# Designing a minibinder against a DUF2794 protein

An exposed strand edge offers backbone hydrogen bonds, while the helix beside it mixes greasy side chains with polar and charged ones. A binder has to replace the water on both surfaces at once. That is the problem posed by this site on a DUF2794 domain-containing protein from Alphaproteobacteria.

Target sequence: MTEQPSSNFFNVKIRSQNRLAAVFPVQFSRRELNDILSIYGTGVINGEWRDYAIDHLGDRAIFSIFRRSSEVPLYRVEKHPALEKRQGLYSVITATGLILKRGHELKNVLKVFDKRKFRVVE

Starting binder, 90 residues: SREEAVERFKEYLLRLYDALPEDVEPVLQELAALAAELEVNARYSDDGGVTTYYIFRDEDGEYRGRREVRPADPDDPVAEILAEAEEEEQ

Predicted structure:
């Protein structure tokens, strides 16, 4: 690549393509974040989830859902553009790396959480 | 109510998401107040992990909002991105 990106953490791939994509991380749109936060909020209300983290990375955006932030995340909601032409842009992944659902539309992928509304025991 | 607090917390997270740097502190203070009510801790990393916002309970039990700028970390997702990109060959 003809330019020499700074040693900035964002410059990972601009040197091969002189692309600003590595400078501008993958982000959830406001609508996407709103949809994720709506599902997350129901988990907070019912006491199943306490903490979360949002990471905007060069190759993906991740919303991590924790019981407590001192533990591994229970779930991750990912937006991963490199996968858009394959199994889909969005996925929900468990702590063990199991992909519970992936797809092209976030609201459909988030429906995997509808089961969490089941009572533990009546 | 807890439902009202959750909705306001969501609203302020979206405001933080859109906030200009000079507007961040009031949003973080409001988030800390809501987090105290909900007992929620939160982390939001922006700029590929360079800037991180924390909502957390400190050692005195008080909830706080904080912005931190971090230097590069070998375990940083940015470092992983760099390794992936170099595998593409120049």
């Amino acid at each position: 690549m003809t330019e020499q990106p700074s040693s900035n953490f964002f410059n990972v791939k601009i040197r091969s393509q002189n692309r600003l994509a590595a400078v501008f991380p993958v982000q959830f749109s406001r609508r996407e974040l709103n949809d994720i936060l709506s599902i997350y909020g129901t988990g907070v209300i019912n006491g199943e989830w306490r903490d979360y983290a949002i990471d905007h990375l060069g190759d993906r955006a991740i919303f991590s859902i924790f019981r407590r932030s001192s533990e591994v995340p229970l779930y991750r909601v990912e937006k991963h553009p490199a996968l858009e032409k394959r199994q889909g842009l969005y996925s929900v992944i468990t702590a063990t790396g199991l992909i519970l659902k992936r797809g092209h539309e976030l609201k459909n992928v988030l429906k995997v959480f509808d089961k969490r509304k089941f009572r533990v025991v009546e | 109510s807890r439902e009202e607090a959750v909705e306001r917390f969501k609203e302020y997270l979206l405001r933080l998401y859109d906030a200009l740097p000079e507007d961040v502190e009031p949003v973080l203070q409001e988030l800390a107040a809501l987090a105290a009510e909900l007992e929620v801790n939160a982390r939001y990393s922006d700029d590929g992990g360079v800037t991180t916002y924390y909502i957390f309970r400190d050692e005195d039990g008080e909830y706080r909002g904080r912005r931190e700028v971090r230097p590069a970390d070998p375990d940083d997702p940015v470092a992983e991105i760099l390794a992936e990109a170099e595998e593409e060959e120049q």

The binder lays its first helix against the target's helix and pairs its first strand with target Y52, I54 and H56. All structures and outcomes here are model predictions, so experiments might disagree. Each variant is made from, and compared with, the best design so far, called the template.

## 1. E39G

Where does the E39G variant stand relative to the template? Behind it in predicted binding. Binder E39, in the loop before the first strand, forms a salt bridge with target R50. Glycine only grazes target R50 and D51, the pose shifts, and binder V40 also loses contact with that arginine. These losses plausibly explain the setback, and the template stays.

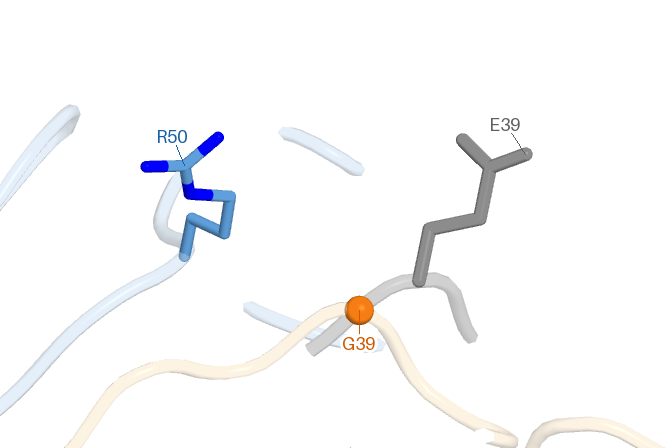
E39G beside target R50, with the old side chain gray, the new one orange and target residues blue. Dashes in these pictures mark polar contacts in a single prediction; some don't hold up in repeat predictions, and the text doesn't count them.

## 2. V50I

Does V50I do anything to binding? Not really, the prediction is neutral. Neither side chain at this second-strand position keeps contact with the target. The pose shifts, bringing binder R43 against target F9, and binder Y54 and F56 against target F10, but without evident benefit. The swap is not kept.

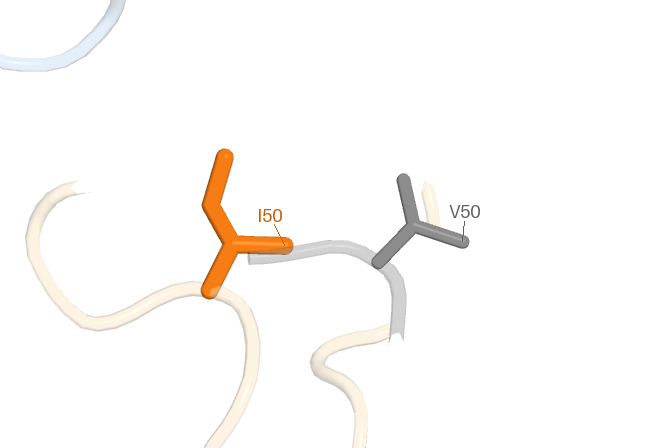
V50I, with the old binder laid onto the new pose and no target residue near enough to draw.

## 3. L14W

Is it true that the L14W variant binds more poorly than the template? Yes, according to the model. Binder L14, on the first helix, nestles among target R30, L33, N34 and L37, and its backbone hydrogen-bonds to that arginine. The variant cannot be placed reliably, so crowding by the larger ring is only an inference. Leucine stays.

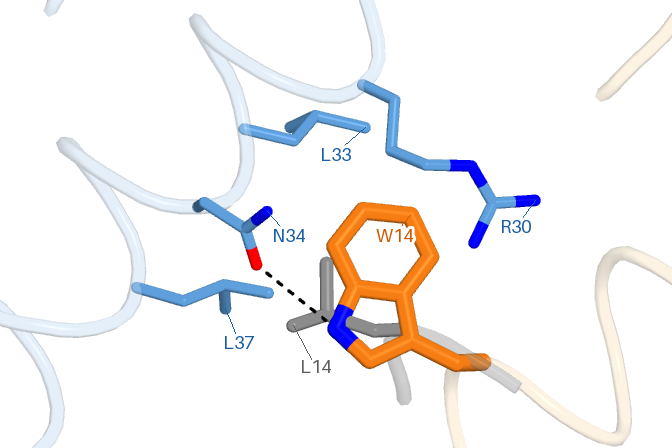
L14W with target R30, L33, N34 and L37.

## 4. R43V and S45K

Where does the variant with R43V and S45K stand? It is predicted to trail the template. Binder R43 pairs its backbone with target Y52 and I54, and binder S45 with target I54 and H56. Both also engage target D55, by a salt bridge and a hydrogen bond respectively. Losing these partners for the aspartate may matter, but the new pose is uncertain and neither swap is tested alone. Both are dropped.

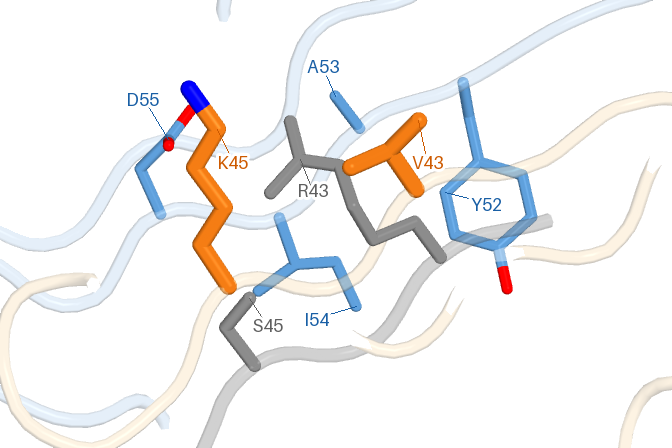
R43V and S45K with target Y52, A53, I54 and D55.

## 5. G48F

Does G48F change binding at all? Yes, it strengthens predicted binding. Binder G48, in the loop after the first strand, offers only a backbone hydrogen bond to target H56. Phenylalanine spreads over target V23, P25, L57 and G58. Covering this largely nonpolar patch probably outweighs the hydrogen bond that binder S45 loses to target D55 as the pose shifts. G48F joins the template.

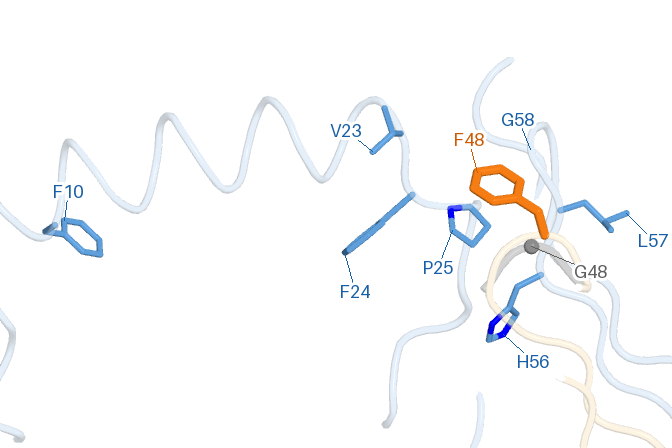
G48F with target F10, V23, F24, P25, H56, L57 and G58.

## 6. A42G

Does the A42G variant bind more poorly than the template? No, it is predicted to bind far more strongly. Binder A42, on the first strand, rests against target Y52, which glycine hardly reaches. The pose shifts, and binder E84 gains a salt bridge with target R19. Removing the methyl group may let the chains settle together better, though the local contacts alone do not explain so large a gain. A42G is carried forward.

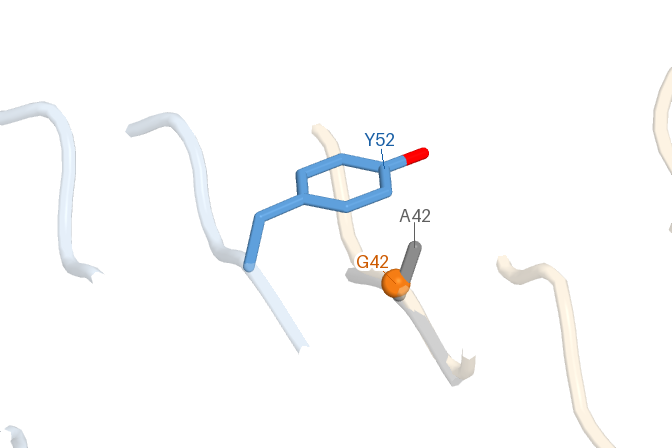
A42G beside target Y52.

## 7. F56Y

How does the F56Y variant compare with the template? The two are about level in modelled binding. Binder F56, on the second strand, has no lasting contact with the target. Although the pose shifts, tyrosine's added hydroxyl finds no partner there either, and the template is unchanged.

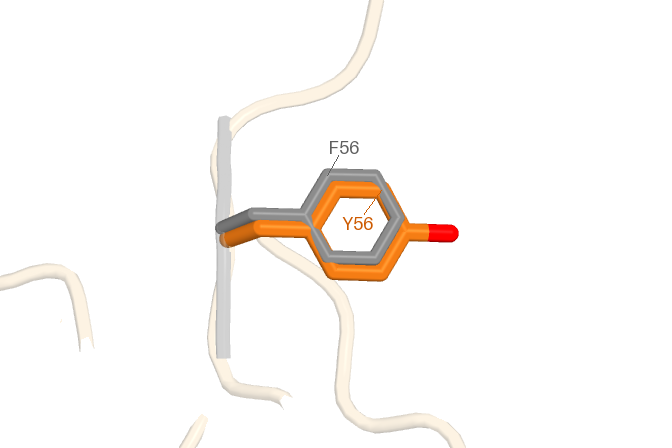
F56Y, with no target residue near enough to draw.

## 8. R2Y and D46Y

Do R2Y and D46Y together affect binding? Yes, they weaken it greatly in the prediction. Binder R2, at the start of the first helix, hydrogen-bonds to the backbone of target V44 and I45, while binder D46 brushes target Q27 and H56 from the first strand. Tyrosine may be a poor substitute for arginine's flexible donor group, but with no dependable pose and two swaps at once, the cause stays open. Neither is kept.

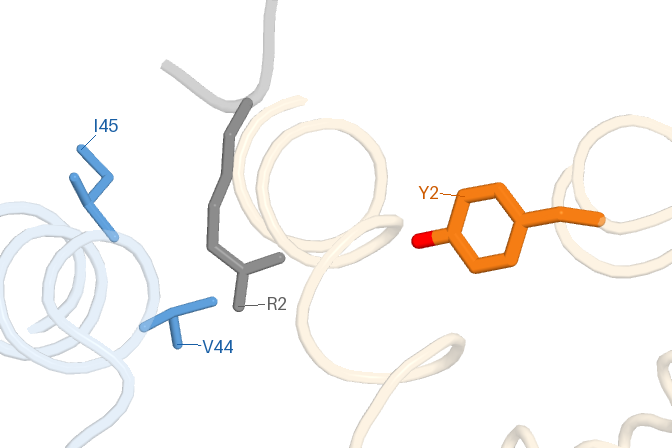
R2Y near target V44 and I45, with the variant laid onto the earlier design's pose.

## 9. F9A

Would a colleague be right to expect weaker binding from F9A? Yes, the model agrees. Binder F9 reaches from the first helix to target Y52, and alanine keeps no target contact. Binder R2 also loses its hydrogen bond to the backbone of target I45. A methyl group seems too short to span the gap, so phenylalanine stays.

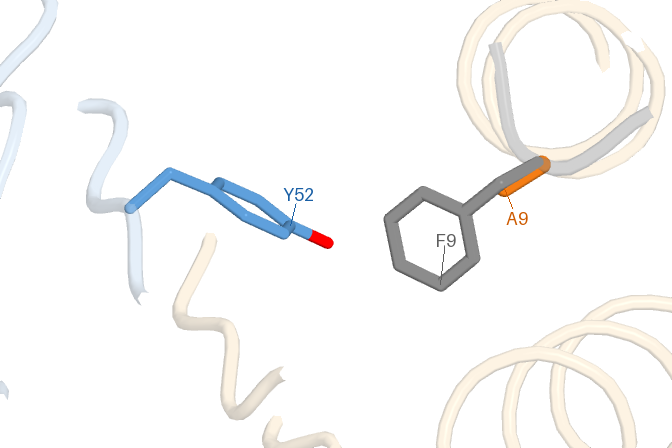
F9A beside target Y52.

## 10. L13Y

Where does L13Y leave the binder? Behind the template in computed binding. Binder L13, on the first helix, lies against target L37 and Y52. Tyrosine keeps both, reaches target I54 and hydrogen-bonds to target Y52, but binder L14 loses its backbone bond to target R30. Fitting a larger, more polar group here may cost more than the new contacts return. The swap is dropped.

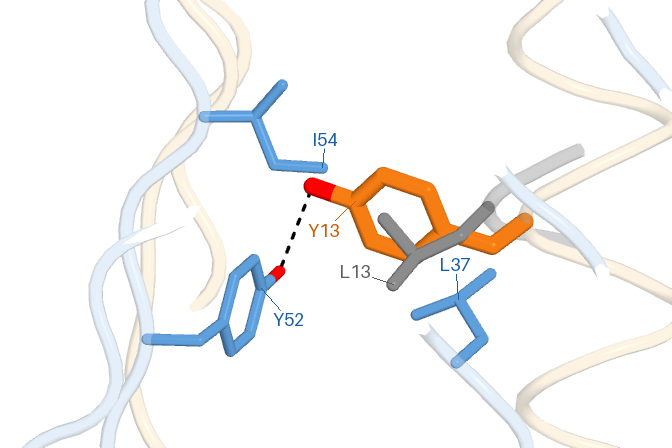
L13Y with target L37, Y52 and I54.

## 11. E3W and F9L

Do E3W and F9L make any difference to binding? Not really, the pair is predicted to be neutral. On the first helix, binder W3 touches target I45 less than glutamate does, and binder L9 leaves target Y52 for a glancing contact with target Y40. Binder Y17 gains packing against target R30, perhaps offsetting contacts lost by binder R2 and L14. The template stays.

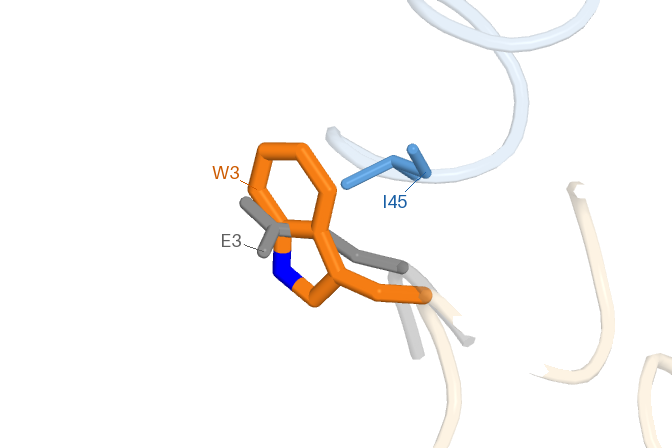
E3W beside target I45.

## 12. L13K and F48L

Is the variant with L13K and F48L a poorer binder than the template? Yes, predicted binding is far weaker. Binder K13 still meets target L37 and Y52 and adds a hydrogen bond to the latter, but brings a charge into greasy surroundings. In the shifted pose, binder L48 keeps target P25, H56 and L57 while losing V23, F24 and G58. Charge burial, reduced coverage or both could be responsible. Neither swap is retained.

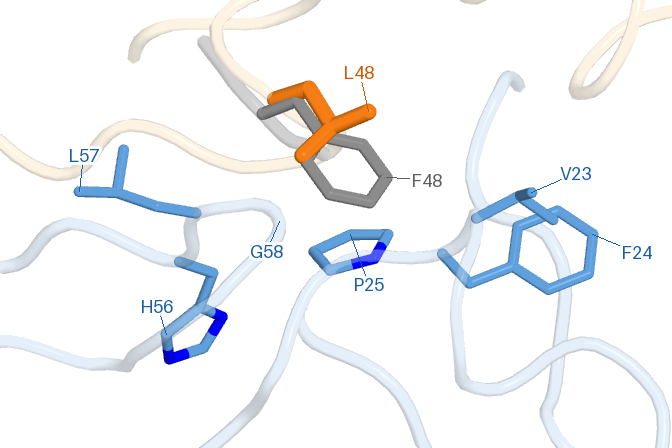
F48L with target V23, F24, P25, H56, L57 and G58.

## 13. F9K

Where does the F9K variant stand? About level with the template, the model predicts. Lysine preserves phenylalanine's contact with target Y52 and adds packing and a hydrogen bond with target Y40. As the pose shifts, target R30 trades a hydrogen bond with binder L14 for one with binder Y17. Lysine's long carbon chain apparently stands in for the ring where alanine cannot. With no clear gain, the template keeps F9.

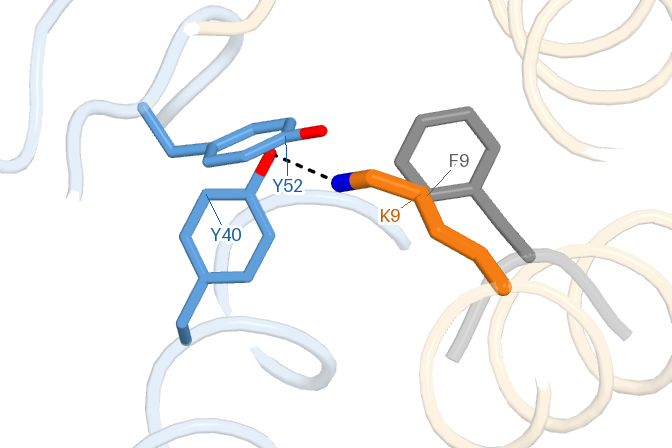
F9K with target Y40 and Y52.

## 14. E3W and F48N

Does combining E3W with F48N alter binding? Not appreciably, in the prediction. Binder W3 takes over the contact with target I45, which binder R2 loses. Binder N48 gives up target V23, F24 and P25, but keeps target H56 and L57 and hydrogen-bonds to the backbone of target G58. That polar bond may compensate for the lost packing, although the paired swap clouds this reading. Neither is adopted.

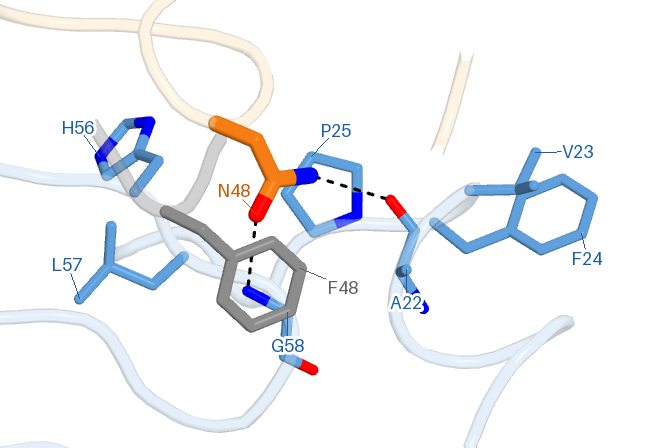
F48N with target A22, V23, F24, P25, H56, L57 and G58.

## 15. K10V and G42I

Is it true that K10V with G42I binds less well than the template? Yes, by a wide predicted margin. On the first helix, binder V10 still touches target L37 but cannot make lysine's hydrogen bond to target S38. Binder I42 puts bulk against target Y52, where glycine leaves room. Elsewhere, binder F48 loses target L57, and binder E39 gains a backbone bond to target R68. Crowding would fit the A42G result, but either swap could contribute. Both are discarded.

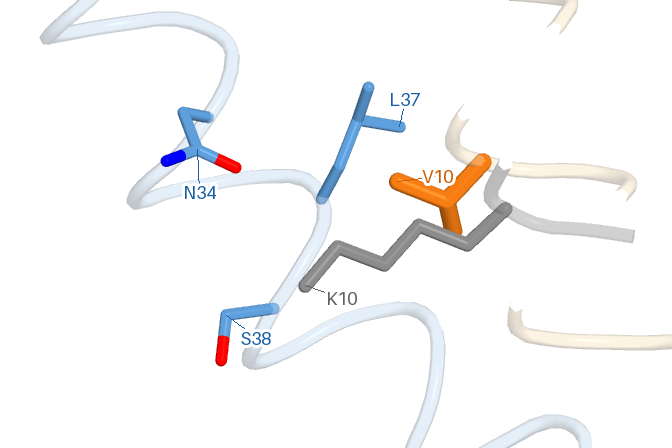
K10V with target N34, L37 and S38.

## 16. Y17H and E39G

Where does the variant with Y17H and E39G stand? Ahead of the template in predicted binding. On the first helix, binder H17 keeps tyrosine's hydrogen bond to the backbone of target F28 and its contact with target L33, while leaning on target R30 instead of H56. Binder E39 now only skims target R50 and D51, as does glycine, so unlike in the first variant there is no salt bridge here to forfeit. Binder E84 does lose its bridge to target R19. Histidine may fit better, but the gain belongs to the pair, and both swaps are kept.

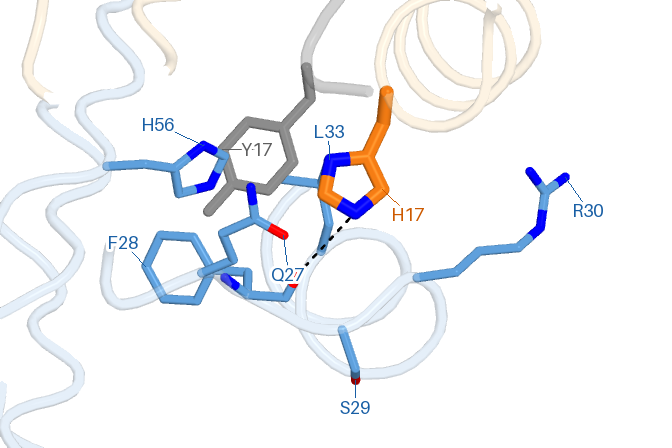
Y17H with target Q27, F28, S29, R30, L33 and H56.

## What this target wants

The best design carries Y17H, E39G, A42G and G48F. It is predicted to bind far better than the start, with a confidently modelled interface.

Final sequence: SREEAVERFKEYLLRLHDALPEDVEPVLQELAALAAELGVNGRYSDDFGVTTYYIFRDEDGEYRGRREVRPADPDDPVAEILAEAEEEEQ

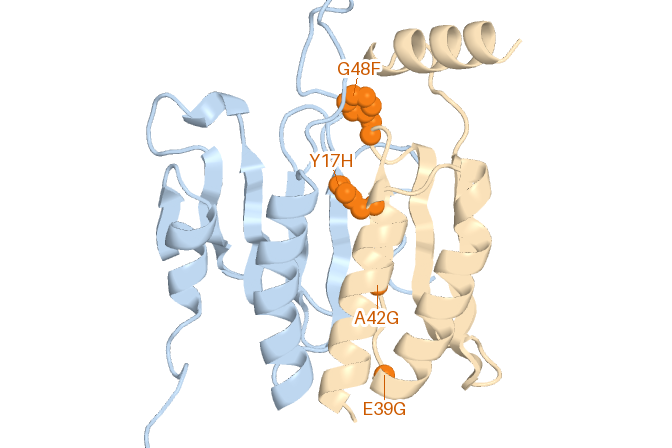
The whole final complex, with the target pale blue, the binder pale orange and side chains that differ from the start as orange spheres.

Along the binder's first helix, the predictions favor leucines at 13 and 14 against the nonpolar surface around target L37, and a side chain longer than alanine at 9. Polar contacts flank this core: binder R2 and H17 bond to the target's backbone, binder K10 to target S38, and binder D18 to target R30.

Along the strand, they favor backbone pairing through binder N41, R43 and S45, with the last two also serving target D55, and glycine at binder position 42. At binder position 48, phenylalanine covers the patch around target P25 and L57, though a hydrogen-bonding asparagine may also serve.

They argue against large aromatics at binder positions 13 and 14 and alanine at 9. Less certainly, because the evidence comes from paired swaps, they also discourage charge at 13, branched bulk at 42, and replacing the polar side chains at 2, 10, 43 and 45.